A minibinder against PRTRC system protein C

The starting design, a helical minibinder of 94 residues, sat with its first two helices against PRTRC system protein C from Gammaproteobacteria.

Target sequence: MALVEISLARVFRYAGRDLPDPQPEMSVTDVLKHYARQFPKLNGAKIIDPIVENDSYVYEFRDGGFGAKG

Starting design: SLGLSKNERKALRLARDIFRALFRKLRRKLVPPTKKSERRGRRLNRKHLREFSLEYIRQLRAVGGKEFSPELIYDIAREVVKEIGRKHYAELAQ

Computed backbone of the complex, before any changes:
């Protein structure tokens, strides 16, 4: 029996919303670039170390942070 | 070591969460949730355990390689398997 296909799905979180994984083989850095086209504040954003929720990796993207942009 | 840093404690928690999530997927592959197969769980064997351990370490390296040295990843994986694996493996044994 082959277990090589046991891996966790990925979820990408930005501004309190969960964004789908565009392609499983895409690196997290490339996913950030992908979403930066839709959310310009993600240009220069930080990738936060993931947590595990509901058997999925959850990566948070925090925007570049200009303060006072609350 | 008893004096784990804040980052090392985060690493250990993540490693435990990954182990549990991956082990749940393994269990679903071995004991499908249908009523007909609920009592006929497949037993873990040495090949299953070996394959699981390799995939677990691979996942830890992929997720934690930014924050963790290779030595730390191996030590954490060994501790998680030692602490949690005995319990989960015994649970699958009939």
């Amino acid at each position: 029996m082959a277990l090589v296909e046991i891996s966790l799905a990925r979820v990408f979180r930005y501004a309190g919303r969960d964004l789908p994984d565009p392609q499983p083989e895409m690196s997290v850095t490339d996913v950030l670039k992908h979403y930066a086209r839709q959310f310009p504040k993600l240009n220069g954003a930080k990738i936060i170390d993931p947590i595990v929720e509901n058997d999925s990796y959850v990566y948070e993207f925090r925007d570049g942070g200009f303060g006072a942009k609350g | 070591s008893l004096g784990l840093s804040k980052n090392e404690r985060k690493a250990l928690r993540l490693a435990r969460d990954i182990f549990r999530a991956l082990f749940r997927k393994l269990r679903r592959k071995l004991v499908p949730p249908t009523k007909k197969s609920e009592r006929r769980g497949r037993r873990l064997n040495r090949k299953h355990l070996r394959e699981f351990s390799l995939e677990y370490i691979r996942q830890l390296r992929a997720v934690g390689g930014k924050e963790f040295s290779p030595e730390l990843i191996y030590d954490i994986a060994r501790e998680v398997v030692k602490e949690i694996g005995r319990k989960h493996y015994a649970e699958l044994a009939q």

On binder helix 1, D17 and I18 met target strand residues V52 and Y57, and R24 formed a salt bridge with target D55. Binder A21, L22, K25, L26 and K29 lined the target's N-terminal segment between L3 and L8. Helix 2 covered that segment too, and reached target Y57 through Q59 and V63. All structures and binding effects here were computed, and none was measured experimentally. Each trial made one or more swaps in the best binder so far, called the reference.

Trial 1. With I to Q at position 18, predicted affinity fell. The isoleucine had rested against target Y57, and the variant could not be placed with confidence. A polar amide was probably a poorer partner for that aromatic ring.

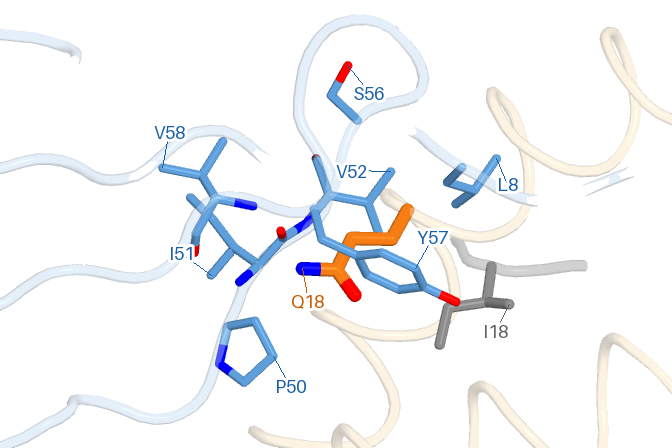
I to Q at position 18, overlaid on the earlier pose, with the old side chain gray, the new one orange and target residues, including L8, V52 and Y57, blue. Throughout, dashed lines are the polar contacts of just the one model drawn; the description keeps to bonds found in a majority of the models.

Trial 2. L to V at position 14 was predicted to be strongly deleterious. This helix 1 leucine had only grazed target P50, I51 and V52, yet valine left no reliable pose. Leucine's reach may have mattered, though such light contacts hardly explain so large a loss.

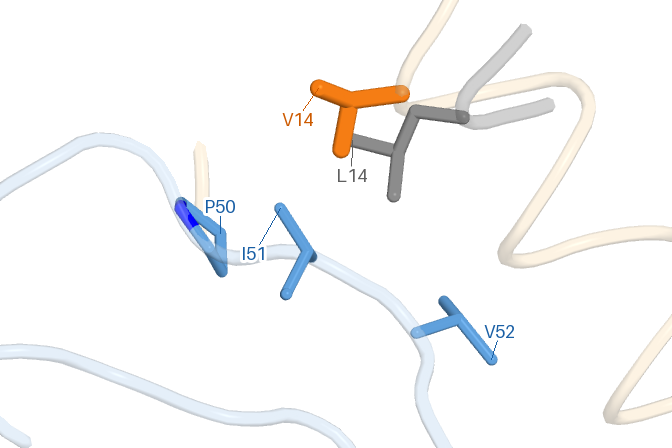
L to V at position 14, beside target P50, I51 and V52.

Trial 3. P to G at position 70 was superior by the score and became the reference. Neither residue, in helix 3, touched the target consistently, so contacts do not explain the gain. Glycine may have relieved a backbone constraint imposed by proline.

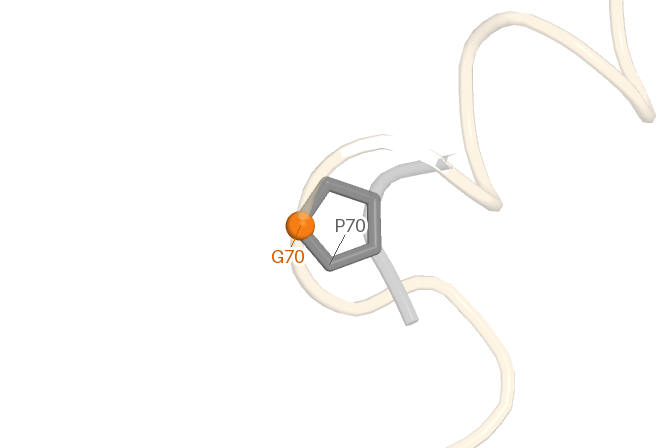
P to G at position 70, with no target residue close enough to draw.

Trial 4. Swapping Q to L at position 59 sent predicted affinity sharply down. Glutamine had lain against target S7 and hydrogen-bonded to target Y57. Leucine's side chain cannot hydrogen-bond, and the uncertain placement that followed may reflect a poor match to these polar neighbors.

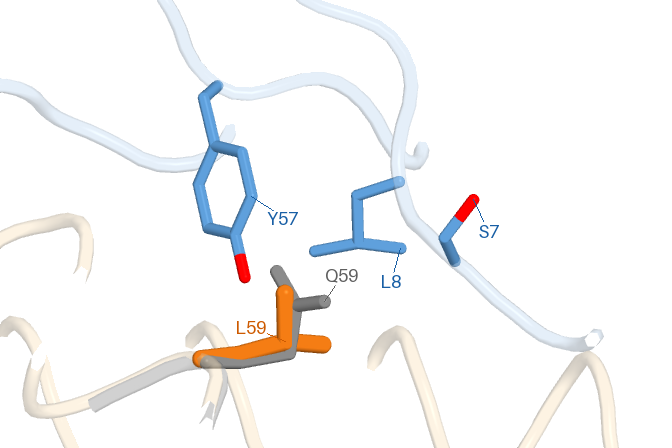
Q to L at position 59, near target S7, L8 and Y57.

Trial 5. E to A at position 67 was predicted to be neutral and was not kept. This loop glutamate had sat near the like charge of target D49, which alanine only brushed. Any repulsion there apparently cost little.

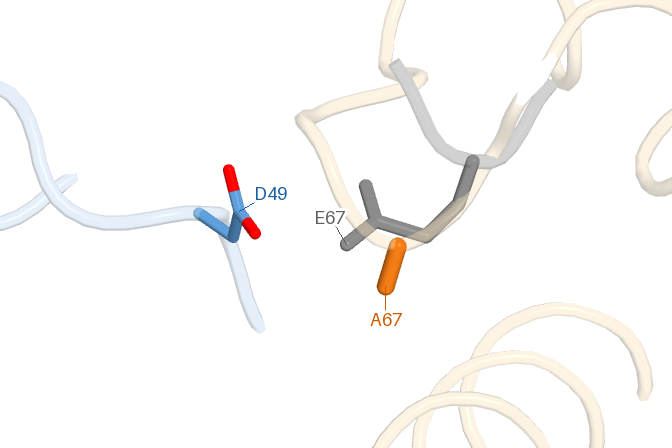
E to A at position 67, beside target D49.

Trial 6. The variant with V to I at position 63 was expected to be a much weaker binder. Valine had packed from helix 2 against target Y57, and isoleucine gave no dependable pose. Perhaps there was no room for an extra carbon.

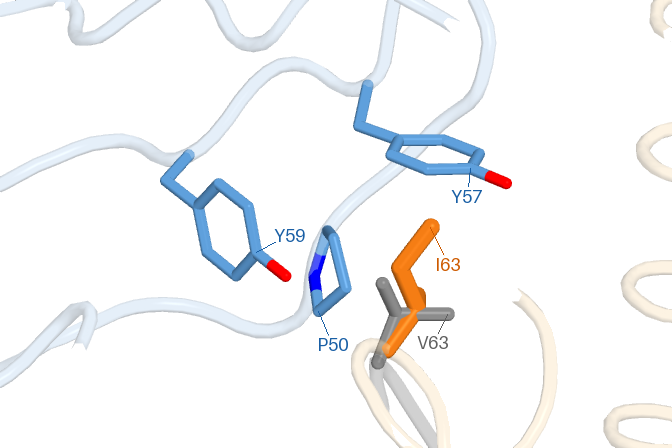
V to I at position 63, near target P50, Y57 and Y59.

Trial 7. L to A at position 14 was far inferior by the score. The leucine's light touch on target P50, I51 and V52 again gave way to an uncertain complex. Both shorter replacements had now fared badly, suggesting that length mattered here.

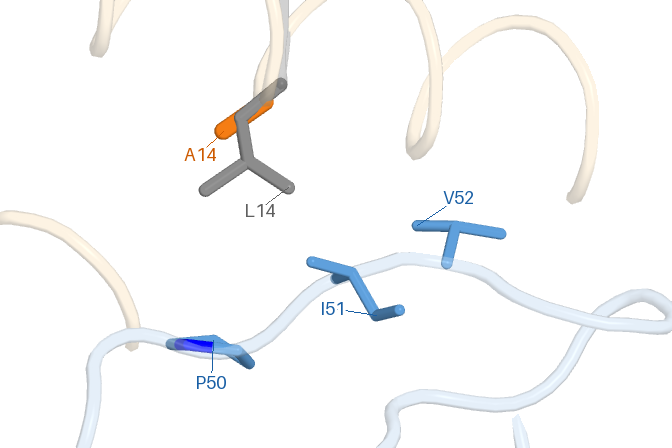
L to A at position 14, overlaid on the earlier pose beside target P50, I51 and V52.

Trial 8. Q to V at position 59, together with V to M at position 63, lowered predicted affinity greatly. Both original residues had contacted target Y57, and no convincing arrangement emerged without them. Lost polarity at 59 and added bulk at 63 were both plausible causes.

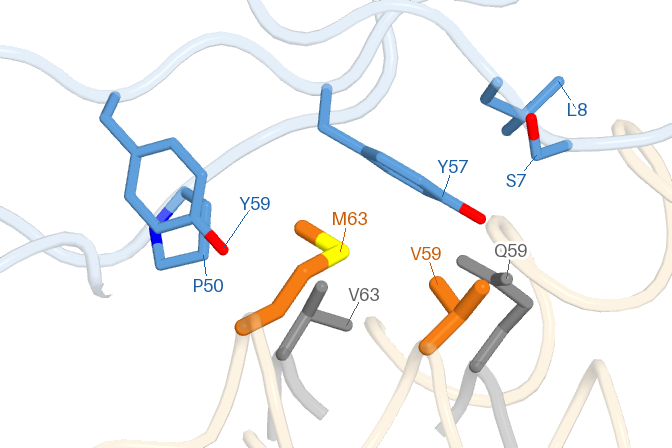
Q to V at position 59 and V to M at position 63, near target S7, P50 and Y57.

Trial 9. L to I at position 22 was predicted to be highly deleterious. Leucine had nestled against target I6, S7 and L8, whereas the variant's placement was unresolved. Isoleucine is the same size but branches nearer the backbone, so shape probably counted as well as hydrophobicity.

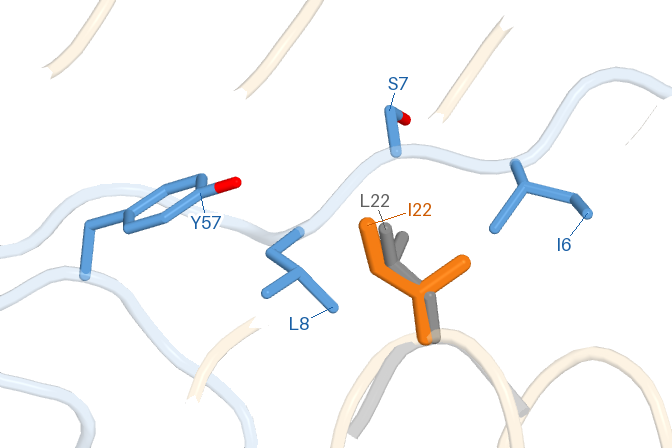
L to I at position 22, beside target I6, S7 and L8.

Trial 10. After D to A at position 17, predicted affinity fell. Aspartate had leaned on target V52, and the alanine variant had no trustworthy pose. The shorter side chain may have given up useful packing.

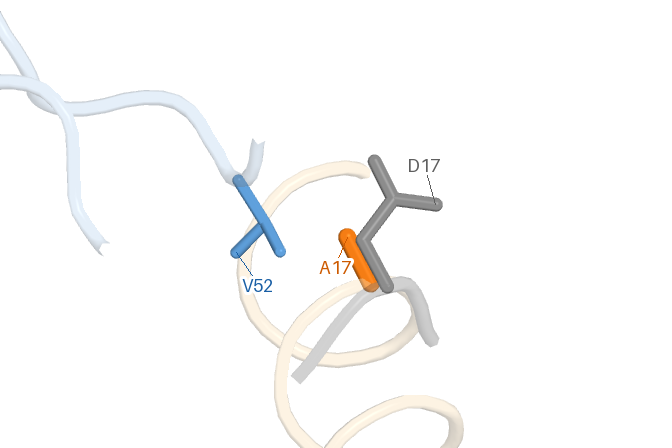
D to A at position 17, beside target V52.

Trial 11. I to N at position 18 with K to V at position 47 was expected to make a far weaker binder. The isoleucine had covered target Y57, while the helix 2 lysine scarcely reached target M1. The new pose was uncertain. Polarity at 18 was the likelier cause, given trial 1, but the swaps were not separated.

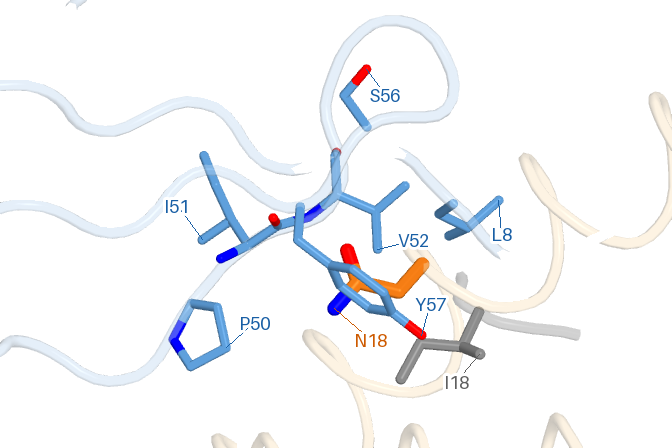
I to N at position 18, overlaid on the earlier pose near target L8, V52 and Y57.

Trial 12. With E to N at position 55 and R to E at position 86, predicted affinity rose, and both swaps entered the reference. On helix 2, E55 had packed against target I6, whereas N55 hydrogen-bonded to the backbone of target V4 and I6. An amide both donates and accepts hydrogen bonds, which suits exposed backbone. Position 86 had no persistent contact either way, although it may have contributed.

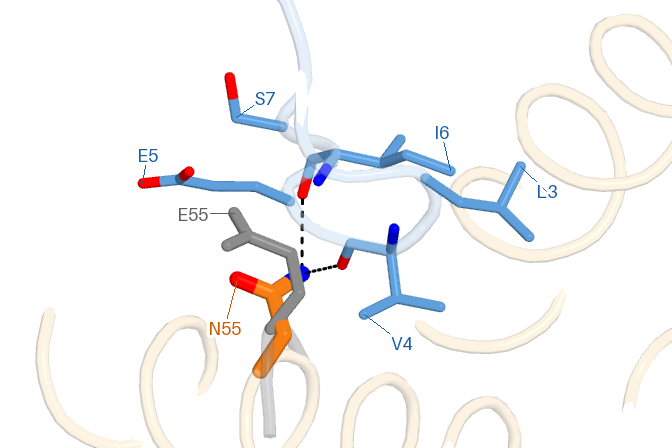
E to N at position 55, alongside target L3 through S7.

Trial 13. S to D at position 53 left predicted affinity essentially unchanged, and the reference stood. Neither residue at this helix 2 site engaged the target steadily, which probably made the charge easy to tolerate.

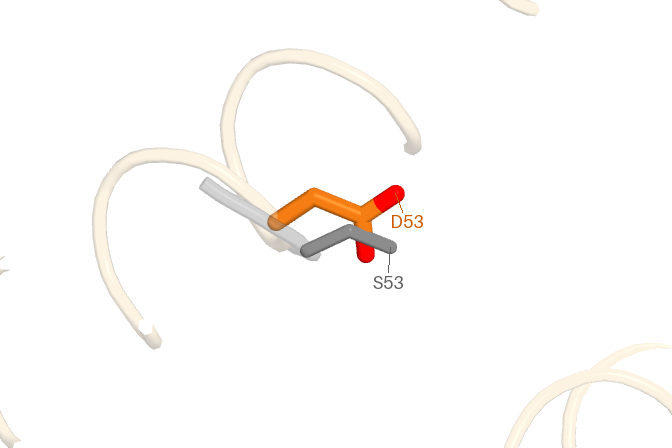
S to D at position 53, with no target residue near enough to show.

Trial 14. Pairing L to F at position 22 with F to A at position 52 was much inferior by the score. Binder L22 had contacted target I6, S7 and L8, and binder F52 had by now settled on target V4. The variant could not be positioned reliably. A ring at 22 may have crowded the segment, or alanine at 52 may have left a gap.

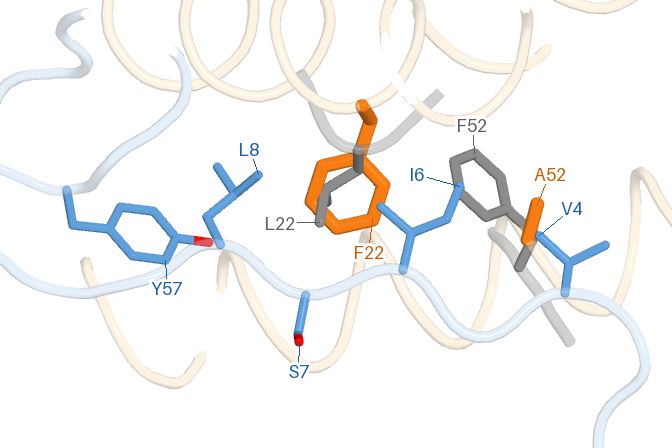
L to F at position 22 and F to A at position 52, near target V4, I6, S7 and L8.

Trial 15. L to Q at position 26 plus E to R at position 51 brought a steep fall in predicted affinity. Position 26 kept target I6 but lost L3, while position 51 moved from target V4 to L3. Binder Q59 gained a hydrogen bond to target S7, but binder K25 lost its bond to that residue's backbone, and K29 and L30 came off target I6 and L3. Together the swaps seemed to loosen helix 1 from the N-terminal segment.

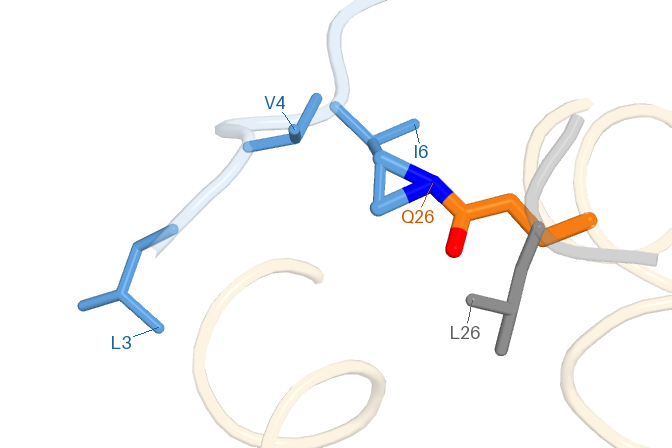
L to Q at position 26, near target L3, V4 and I6.

Trial 16. S to T at position 5 with Q to R at position 59 was predicted to be strongly beneficial and became the reference. Glutamine had by then retained only its packing on target S7. Arginine made no steady target contact, nor did either residue at loop position 5. Instead the binder shifted: its K10 formed a salt bridge with target D49, and its L14 settled onto target P50 and Y57. Binder A21, K25 and L30 gave up packing on target D55, I6 and L3, respectively. The gain probably came from this new seating, though neither swap can be credited alone.

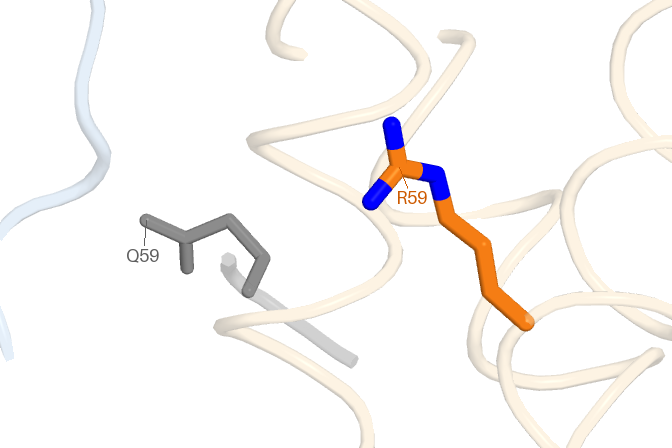
Q to R at position 59, with the old binder overlaid on the new pose and no target residue close enough to draw.

Trial 17. G to P at position 70 and E to D at position 71 together lowered predicted affinity. Helix 3 now faced the target. Proline kept glycine's backbone hydrogen bond to target Y57 and added packing on target P50 and Y59. Binder E71 had lain against target V28, bonded to its backbone, and used its own backbone to bond to target Y59. Aspartate made only a hydrogen bond to Y59, and binder L14 lost target I51. The shorter acid probably could not reach V28, though proline may also have cost something.

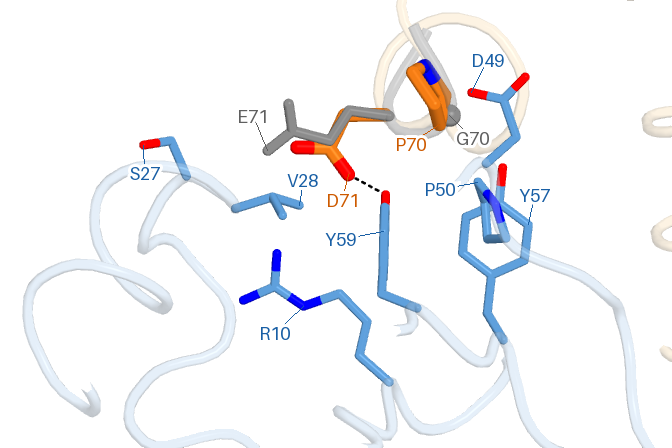
G to P at position 70 and E to D at position 71, near target V28, P50, Y57 and Y59.

Trial 18. The combination of L to V at position 22 and Y to W at position 74 was expected to be a weaker binder. Valine held target I6 and L8 but lost S7. On helix 3, tryptophan kept tyrosine's packing on target L8 and Y57 and added S7, but lost the hydrogen bond to the L8 backbone. Binder E71 also lost its bond to target Y59, while binder Y89 picked up target M1. The added packing apparently did not repay the losses.

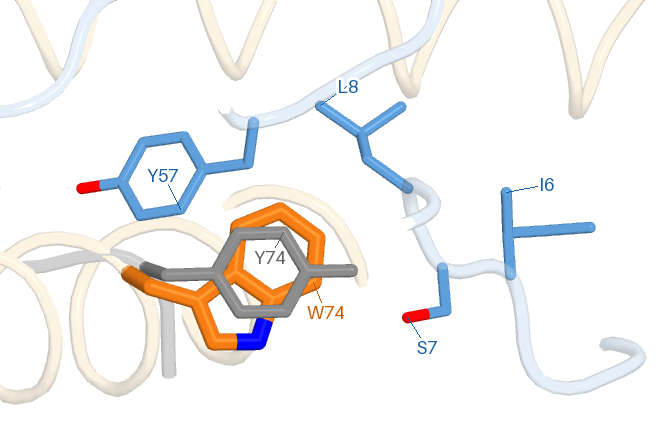
Y to W at position 74, near target I6, S7, L8 and Y57.

Trial 19. E to I at position 71 with I to L at position 73 was predicted to be severely deleterious. I71 packed against target V28 and Y59 but made neither of glutamate's hydrogen bonds. Position 73 lost a faint contact with target Y57, and binder Y89 again reached target M1. The missing hydrogen bonds were the likelier cause, although neither swap was tried alone.

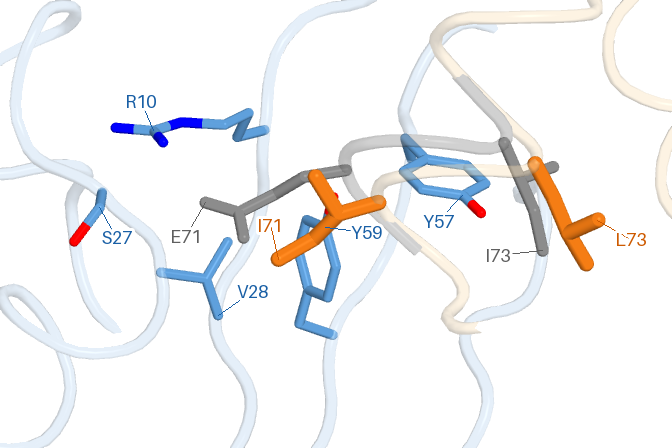
E to I at position 71 and I to L at position 73, near target V28, Y57 and Y59.

The best design came from trial 16 and was expected to be a much stronger binder than the start. It carried S to T at position 5, E to N at 55, Q to R at 59, P to G at 70 and R to E at 86. Its confidently modeled interface ran along helices 1 and 3.

Final design: SLGLTKNERKALRLARDIFRALFRKLRRKLVPPTKKSERRGRRLNRKHLREFSLNYIRRLRAVGGKEFSGELIYDIAREVVKEIGEKHYAELAQ

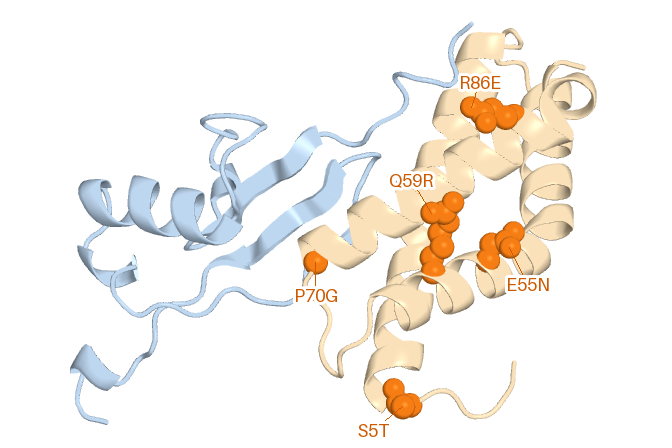
The final complex, with the target pale blue, the binder pale orange and side chains that differ from the start as orange spheres.

Against this target, the predictions favor a closely fitted hydrophobic face on binder helix 1: L14 reaching target P50, I51 and Y57, I18 on target Y57, L22 across target I6 to L8, and L26 on target I6. Charged binder residues border it, with K10 and R24 pairing with target D49 and D55, D17 resting on target V52, and K25 bonding to the target's S7 backbone.

On helix 3 they favor hydrogen bonding, with binder E71, Y74 and R78 reaching the target backbone at V28, L8 and I6, and the backbone of binder G70 bonding to target Y57. They argue against shortening binder residues 14 or 17, making 18 polar, reshaping 22, or trading the hydrogen bonds at 71 and 74 for packing, though that last lesson rests on paired swaps. In the earlier seating, they also disfavored a hydrophobic residue at 59 and extra bulk at 63.